The target is a Bacillota protein containing a ribosomal protein eL8/eL30/eS12/Gadd45 domain. Its site consists mainly of a highly charged helix and the loop leading into it.

Target sequence: MKSVLNLLGITRKAGKLTLGFTATSLAIKKGRILIVVMTKDSSPNTTEKIERLCKKYQVDIYYLFNQIELGRALGKSNLTVVGVASKEMASTIKKQILSARME

The binder was an antibody Fv, starting from: VH: QVQLVQSGAEVKKPGASVKVSCKASGYTFTDDTMHWVRQAPGQGLEWMGYILTDYQWAKYNEKFRGKATMTSDTSASTAYMELSSLRSDDTAVYYCARKSDDVNAFPYWGQGTTVTVSS VL: DIVMTQSPSTLSASVGDRVTITCKASQDISNNLAWYQQKPGKAPKLLISDASKLQSGVPSRFSGSGSGTEFTLTISSLQPDDFATYFCQQYYQYPLTFGQGTKLEIK

In silico complex, binder last:
Amino acid sequence: MKSVLNLLGITRKAGKLTLGFTATSLAIKKGRILIVVMTKDSSPNTTEKIERLCKKYQVDIYYLFNQIELGRALGKSNLTVVGVASKEMASTIKKQILSARME
Amino acid sequence: QVQLVQSGAEVKKPGASVKVSCKASGYTFTDDTMHWVRQAPGQGLEWMGYILTDYQWAKYNEKFRGKATMTSDTSASTAYMELSSLRSDDTAVYYCARKSDDVNAFPYWGQGTTVTVSS
Amino acid sequence: DIVMTQSPSTLSASVGDRVTITCKASQDISNNLAWYQQKPGKAPKLLISDASKLQSGVPSRFSGSGSGTEFTLTISSLQPDDFATYFCQQYYQYPLTFGQGTKLEIK
């Protein structure tokens, strides 16, 4: 899973990652988000709102990390949700998630 | 006025299944969640999970994964919760419950459906 | 899972008494706590959300306080309608969990 954090960092540096609930929600509605990564300790209210948006706009959700861990990797004190706005990066991240779970 | 009306009491034998309904009125049922909570006799409350009412997608408390199946029918404004492979310790009152826009807890509850599993 | 522990389990009191029920969380939940009242054969009724926010239609003799890991429900002058079981509930994270309940009985 540390390799997924690294890929998210690369995605952010490429300007293709949304950080936080507001930015990610807006980008989902505009059809720009391919996948969402949400932390396992995201609040129930945030979780339910993101789930509804993602199901409405057919965006896959992956539940990974805690908010301190995700925030630290992306230069924030804490962070509960990010969106991947690159088809190529989303494909790479999905493959890495699946590979890591099989190991 | 928000109302959640559940189906009537059920008596089942071990190994059977039961499907509890929760009919909603007085609000927009779509684009929302419906939660399920159980209460065994003389015991506290246990959160079972929720369903996104527009989708056949549910989040379960892991304790109830494989036991409970949550579904919805938006045309009937009704949520369902099915219990499979019933055992005597599934005997409980089952509630549907709903948040509001302003409240993260449950201001709205169904009246409860008693499920009794006995041989 | 966040464990919610209530004390006492049973409380005997008289009409007019001031009563306090405590709920402790196994970790910091900030103010993400609700209090419910439940009478036999009835669904729980939400009394207080966000630790201290009194719900519409709930008598002002009910109040809640606390933050972090320790919370209290107070009834300033007990009325006959208040004899019931009381539950706390956290909504800081999934799974949502409830306290085991406090039964308030007439003395």

All structures and binding effects described here were predicted by a model, not observed in experiments. Numbering is sequential along each chain. Binder residues are marked heavy or light, and unmarked residues are the target's.

Initially, heavy Thr33, His35, Tyr50 and Lys99 and light Tyr94 surrounded Glu48, while heavy Tyr50 and Lys59 made polar contacts with Glu51. Heavy Leu52, Tyr55 and Trp57 covered the helix from Glu51 to Lys56, heavy Asp31 paired with Arg52, and CDR-L3 lay against Pro44.

In the first step, heavy His35Tyr/Leu52Asn was predicted to make a poorer binder than the start. Heavy His35 had hydrogen-bonded to Glu48, and heavy Leu52 had rested against Glu51 and Arg52. The variant could not be placed reliably, so crowding by tyrosine and lost nonpolar contact were only possible explanations.

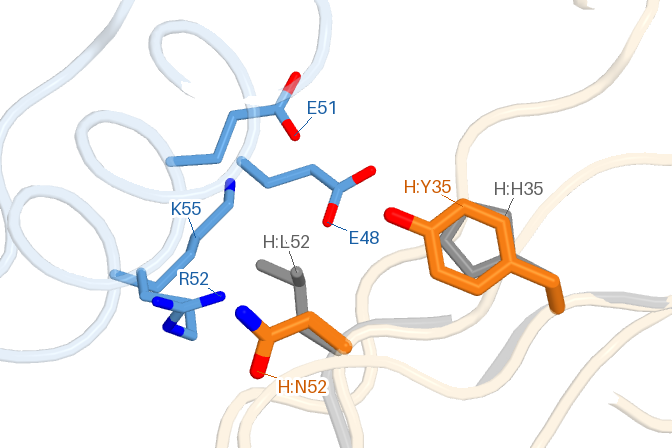
Heavy His35Tyr/Leu52Asn laid onto the earlier pose, with old side chains gray, new ones orange, and target Glu48, Glu51, Arg52 and Lys55 blue. Throughout, dashed lines are the polar contacts of just the one model drawn; only those that persist from model to model count as bonds in the text.

Introduced into the starting design, heavy Thr33Tyr/Leu52Ile compromised the computed affinity. The original side chains had lain against Glu48, Glu51 and Arg52, and no dependable pose emerged for their replacements. Either the bulky ring or isoleucine's different branching may have fitted badly.

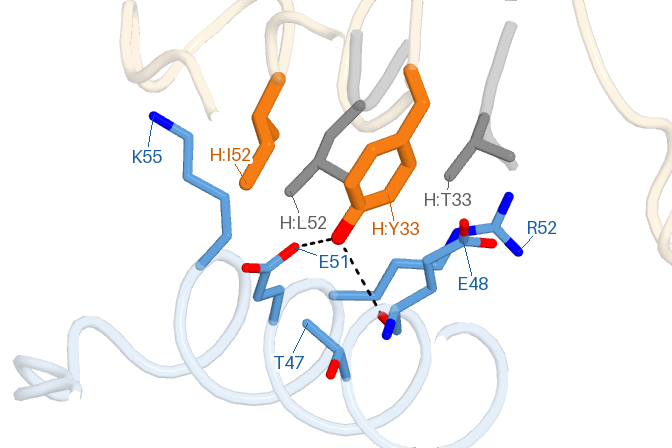
Heavy Thr33Tyr/Leu52Ile near target Glu48, Glu51 and Arg52.

Heavy Asn104His was predicted to be affinity-enhancing and was carried forward. In CDR-H3, asparagine had only grazed Asn45, whereas histidine packed against it, probably helped by its broader, flat ring. Elsewhere, heavy Asp54 gained a salt bridge to Arg52.

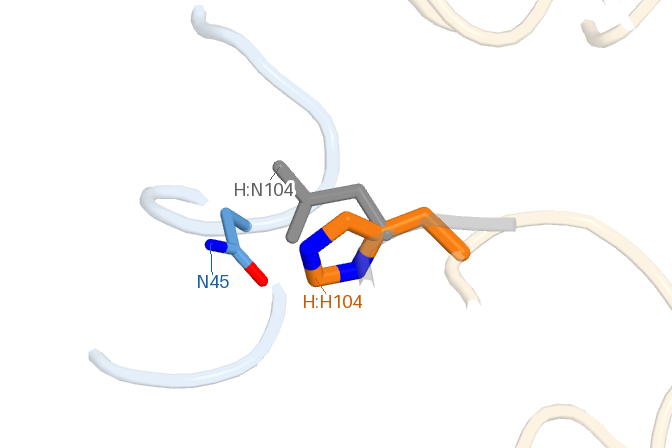
Heavy Asn104His beside target Asn45.

Against the best design so far, heavy Trp57Phe left predicted binding about unchanged and was not kept. The smaller CDR-H2 ring still met Glu51 and Lys55 but no longer reached Tyr63, suggesting that this last contact mattered little.

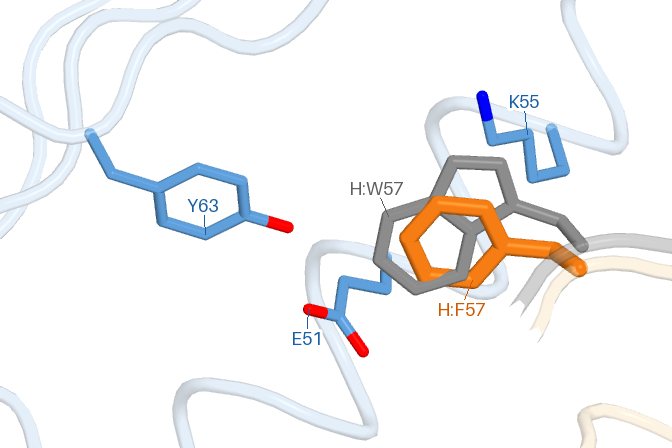
Heavy Trp57Phe with target Glu51, Lys55 and Tyr63.

Introducing heavy Tyr55Asp/light Leu96Trp severely compromised the modelled affinity. Heavy Tyr55 had leaned on Lys55 and Lys56, and light Leu96 had brushed Pro44. The variant's placement was uncertain, and the effect of removing one ring could not be separated from that of adding another.

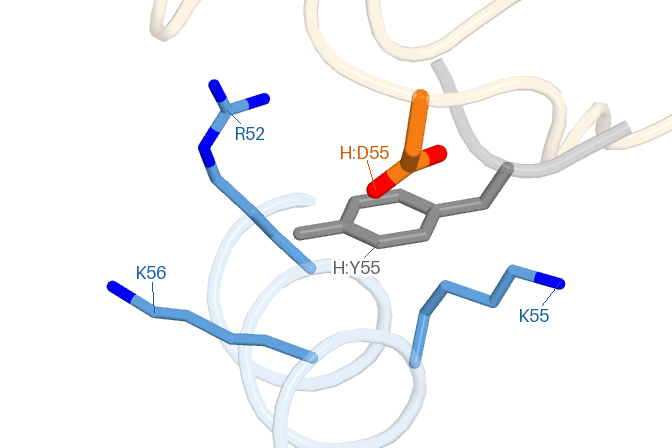
Heavy Tyr55Asp near target Arg52, Lys55 and Lys56.

Light Tyr92Lys was computed to enhance affinity and joined the best design so far. The CDR-L3 tyrosine had skimmed Ser43 and Pro44; lysine extended this faint contact to Ser42 and Gln67. Neighbouring light Gln93 also settled against Asp41, so the benefit may have been partly indirect.

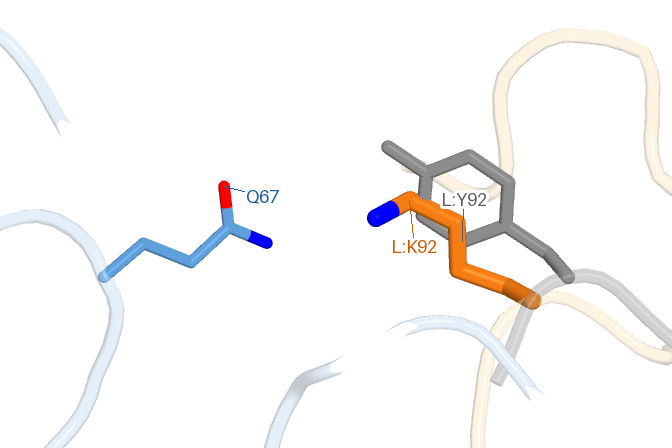
Light Tyr92Lys beside target Gln67.

Light Tyr91Gln was predicted to leave the binder much as it was, and was set aside. Both side chains made only glancing contact with Pro44, so the ring apparently contributed little there.

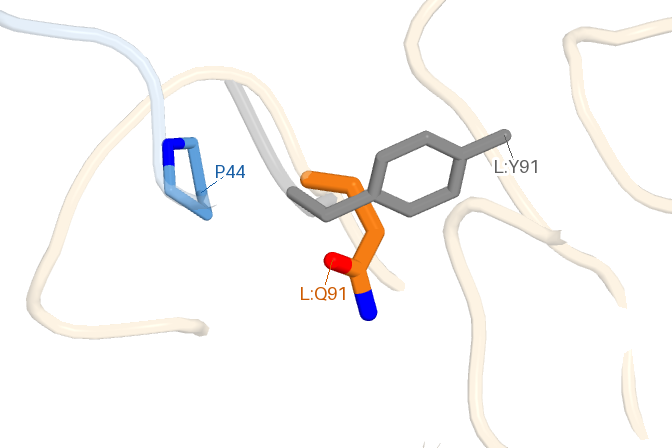
Light Tyr91Gln near target Pro44.

With light Leu96Tyr, the expected affinity was conserved, and leucine stayed. Tyrosine turned a marginal contact with Pro44 into closer packing, and heavy Tyr55 gained contact with Arg52, but these additions brought no evident advantage.

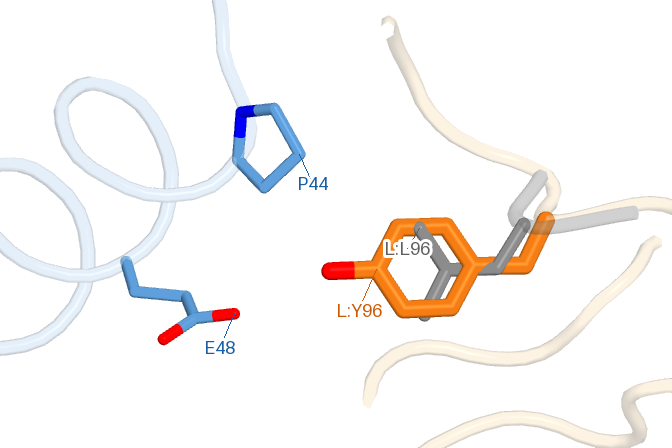
Light Leu96Tyr with target Pro44 and Glu48.

Heavy Tyr55Phe was modelled as affinity-preserving and was not adopted. Phenylalanine lay against Lys55 and Lys56 just as tyrosine had. Aromatic rings can rest on the hydrocarbon stems of lysines, which would explain why the hydroxyl was dispensable.

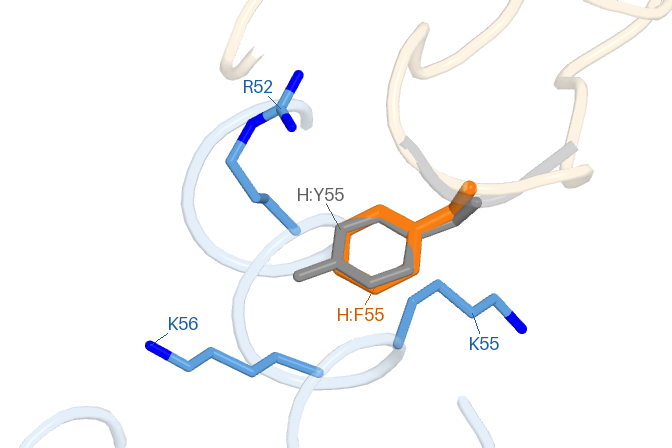
Heavy Tyr55Phe beside target Arg52, Lys55 and Lys56.

Against the best design so far, heavy Tyr55Trp/light Lys92Asn was predicted to make a far poorer binder. Tryptophan still covered Lys55 and Lys56, while asparagine kept faint contacts with Ser43 and Pro44 but lost those with Ser42 and Gln67. These small changes did not explain so large a drop, and neither substitution was tested alone.

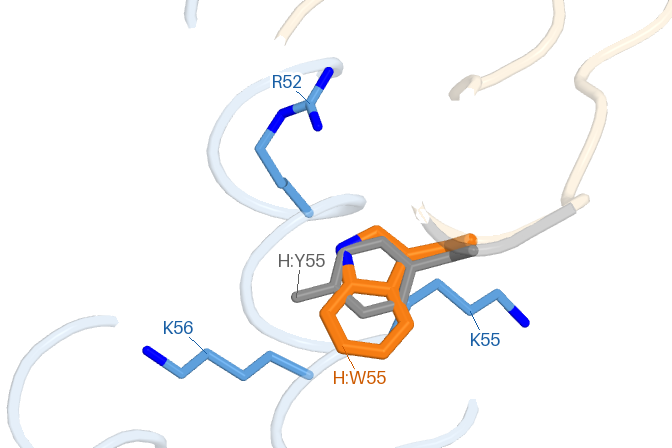
Heavy Tyr55Trp with target Arg52, Lys55 and Lys56.

Introduced into CDR-H2, heavy Tyr50Arg conserved the computed affinity and was not retained. Tyrosine had packed against Glu48 and hydrogen-bonded to Glu51. Arginine formed a salt bridge with Glu51, while heavy Lys59 lost its own. Heavy Thr33 gained hydrogen bonds to Glu48 and Arg52, and heavy Trp57 reached Ile61, but light Tyr94 stopped packing against Glu48. The gains and losses plausibly cancelled.

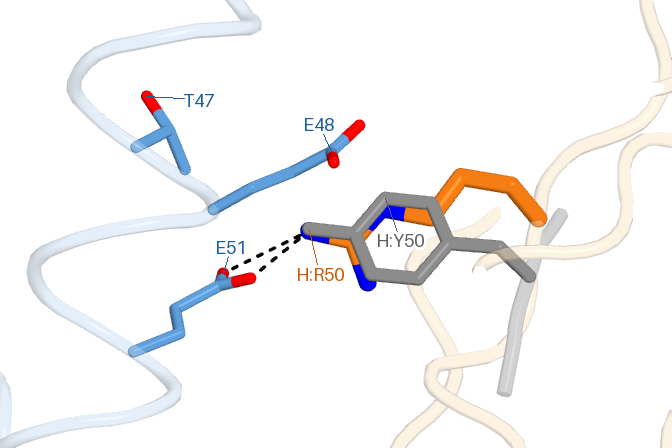
Heavy Tyr50Arg near target Thr47, Glu48 and Glu51.

Heavy Asp32Tyr/light Tyr94Leu was predicted to be affinity-enhancing, and both substitutions were carried forward. In CDR-H1, a backbone hydrogen bond to Arg52 gave way to a slight touch. Light Leu94 kept the packing against Pro44 and Thr47 but gave up tyrosine's contacts with Glu48.

Glu48 also lost its packing with heavy Tyr50 and its salt bridge to heavy Lys99, but gained a hydrogen bond from heavy His104. That histidine now rested on Pro44, and heavy Asp102 made a backbone hydrogen bond with Asn45. A better-seated CDR-H3 may explain the gain, though neither substitution could be credited alone.

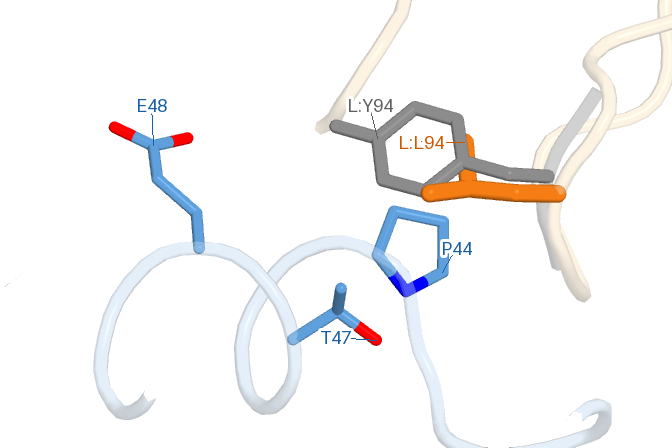
Light Tyr94Leu with target Pro44, Thr47 and Glu48.

Against this new best design, heavy Ser100Thr left predicted binding essentially unchanged and was dropped. Neither side chain made a lasting contact with the target, consistent with an extra methyl group mattering little at this CDR-H3 position.

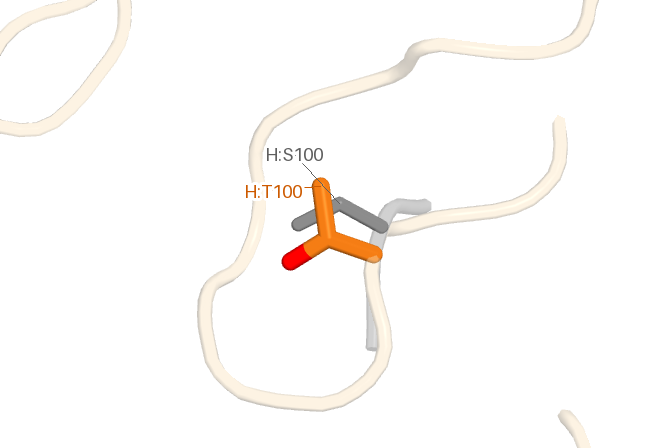
Heavy Ser100Thr, with no target residue close enough to be drawn.

Introducing heavy Lys99Gln sharply reduced the modelled affinity. Lysine had by then only grazed Asn45 and Glu48, whereas glutamine hydrogen-bonded to Glu48, so direct contacts did not account for the loss. A positive charge near the glutamate may have mattered even without a salt bridge.

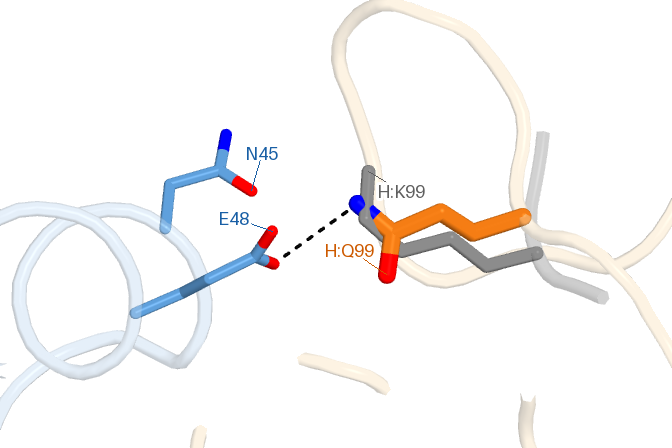
Heavy Lys99Gln near target Asn45 and Glu48.

Heavy His104Lys was computed to be affinity-lowering. Histidine had packed against Pro44 and Asn45 and hydrogen-bonded to Asn45 and Glu48; lysine merely brushed Asn45, and heavy Asp102 lost its backbone bond. New contacts from heavy Thr33 to Arg52, heavy Tyr50 to Glu48 and heavy Lys99 to Asn45 did not compensate. A flexible chain seemed a poor replacement for the compact polar ring.

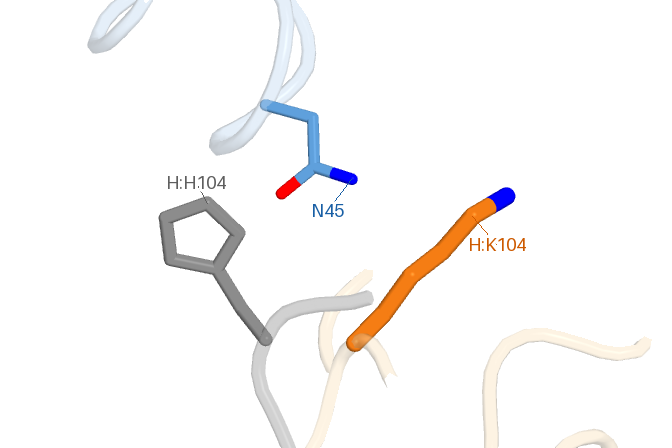
Heavy His104Lys beside target Asn45, with the old binder laid onto the new pose.

Against the best design so far, heavy Tyr50Thr was predicted to make a much poorer binder. Tyrosine had hydrogen-bonded to Glu51, and the variant had no trustworthy pose. Since the long arginine had been tolerated in an earlier step, threonine was perhaps too short to reach the glutamate.

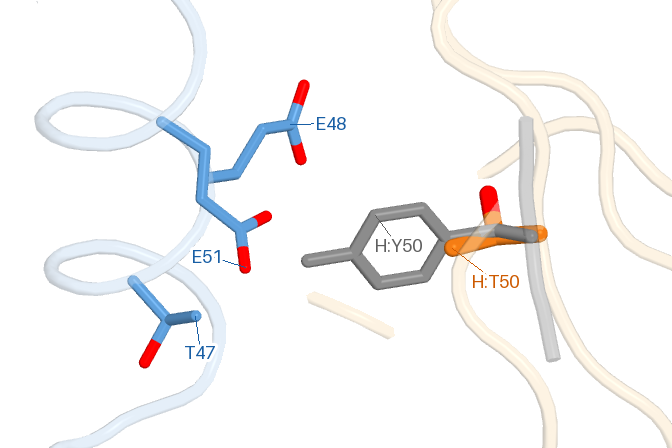
Heavy Tyr50Thr with target Thr47, Glu48 and Glu51.

With heavy Tyr50His/Lys59Thr, the expected affinity was greatly compromised. Both new residues hydrogen-bonded to Glu51, but the lysine's salt bridge to it and its packing against Thr47 were gone. Heavy Trp57 also lost contact with Glu51, and heavy His104 its bond to Glu48. Leaving Glu51 without a charged partner was a plausible cause, although this step did not isolate it.

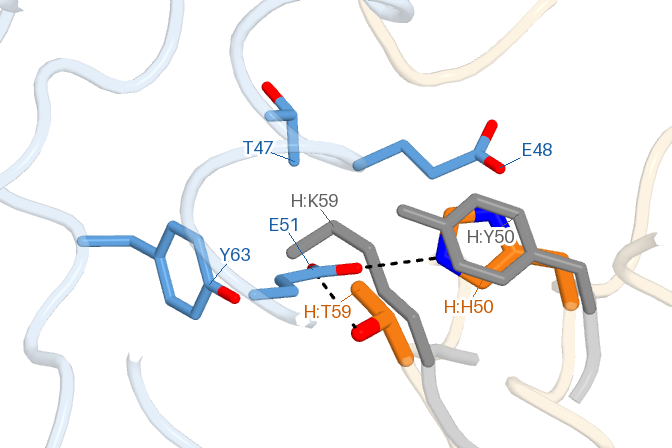
Heavy Tyr50His/Lys59Thr near target Thr47, Glu48, Glu51 and Tyr63.

The best design overall carried heavy Asp32Tyr/Asn104His and light Tyr92Lys/Tyr94Leu. It was predicted to bind far better than the start, with a confidently modelled interface.

Final sequence: VH: QVQLVQSGAEVKKPGASVKVSCKASGYTFTDYTMHWVRQAPGQGLEWMGYILTDYQWAKYNEKFRGKATMTSDTSASTAYMELSSLRSDDTAVYYCARKSDDVHAFPYWGQGTTVTVSS VL: DIVMTQSPSTLSASVGDRVTITCKASQDISNNLAWYQQKPGKAPKLLISDASKLQSGVPSRFSGSGSGTEFTLTISSLQPDDFATYFCQQYKQLPLTFGQGTKLEIK

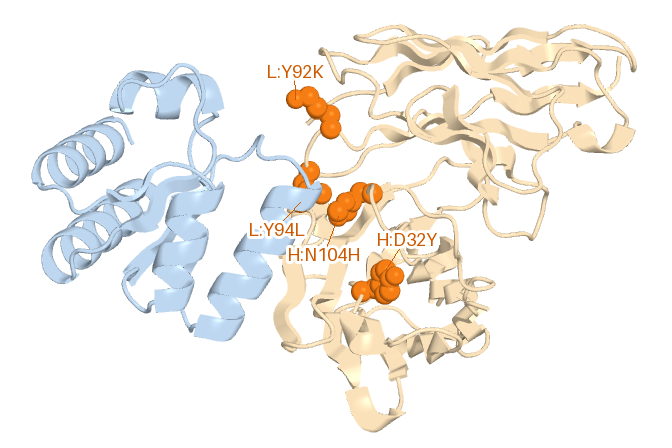
The whole final complex, with the target pale blue, the binder pale orange, and side chains that differ from the start as orange spheres.

The predictions favored positive charge near the target's two glutamates, with heavy Lys99 close to Glu48 and heavy Lys59 paired with Glu51. Glu51 was also best served by a long hydrogen-bond donor, tyrosine or arginine, at heavy position 50. Histidine was preferred at heavy position 104, where it engaged Pro44, Asn45 and Glu48. Farther along the helix, heavy Leu52 and Asp54 held Arg52, and aromatic rings at heavy positions 55 and 57 covered the lysines, with phenylalanine sufficient at either. Near the loop, the predictions favored light Lys92, as well as light Leu94 against Pro44 and Thr47 when accompanied by heavy Tyr32.

They argued against glutamine at heavy position 99, a short side chain at heavy 50 and lysine at heavy 104. Bulky rings at heavy 33 or 35, replacement of heavy Leu52 or Lys59, aspartate or tryptophan at heavy 55, and tryptophan at light 96 were also suspect, though these were tried only in pairs. Added contacts alone were no guarantee of better predicted binding.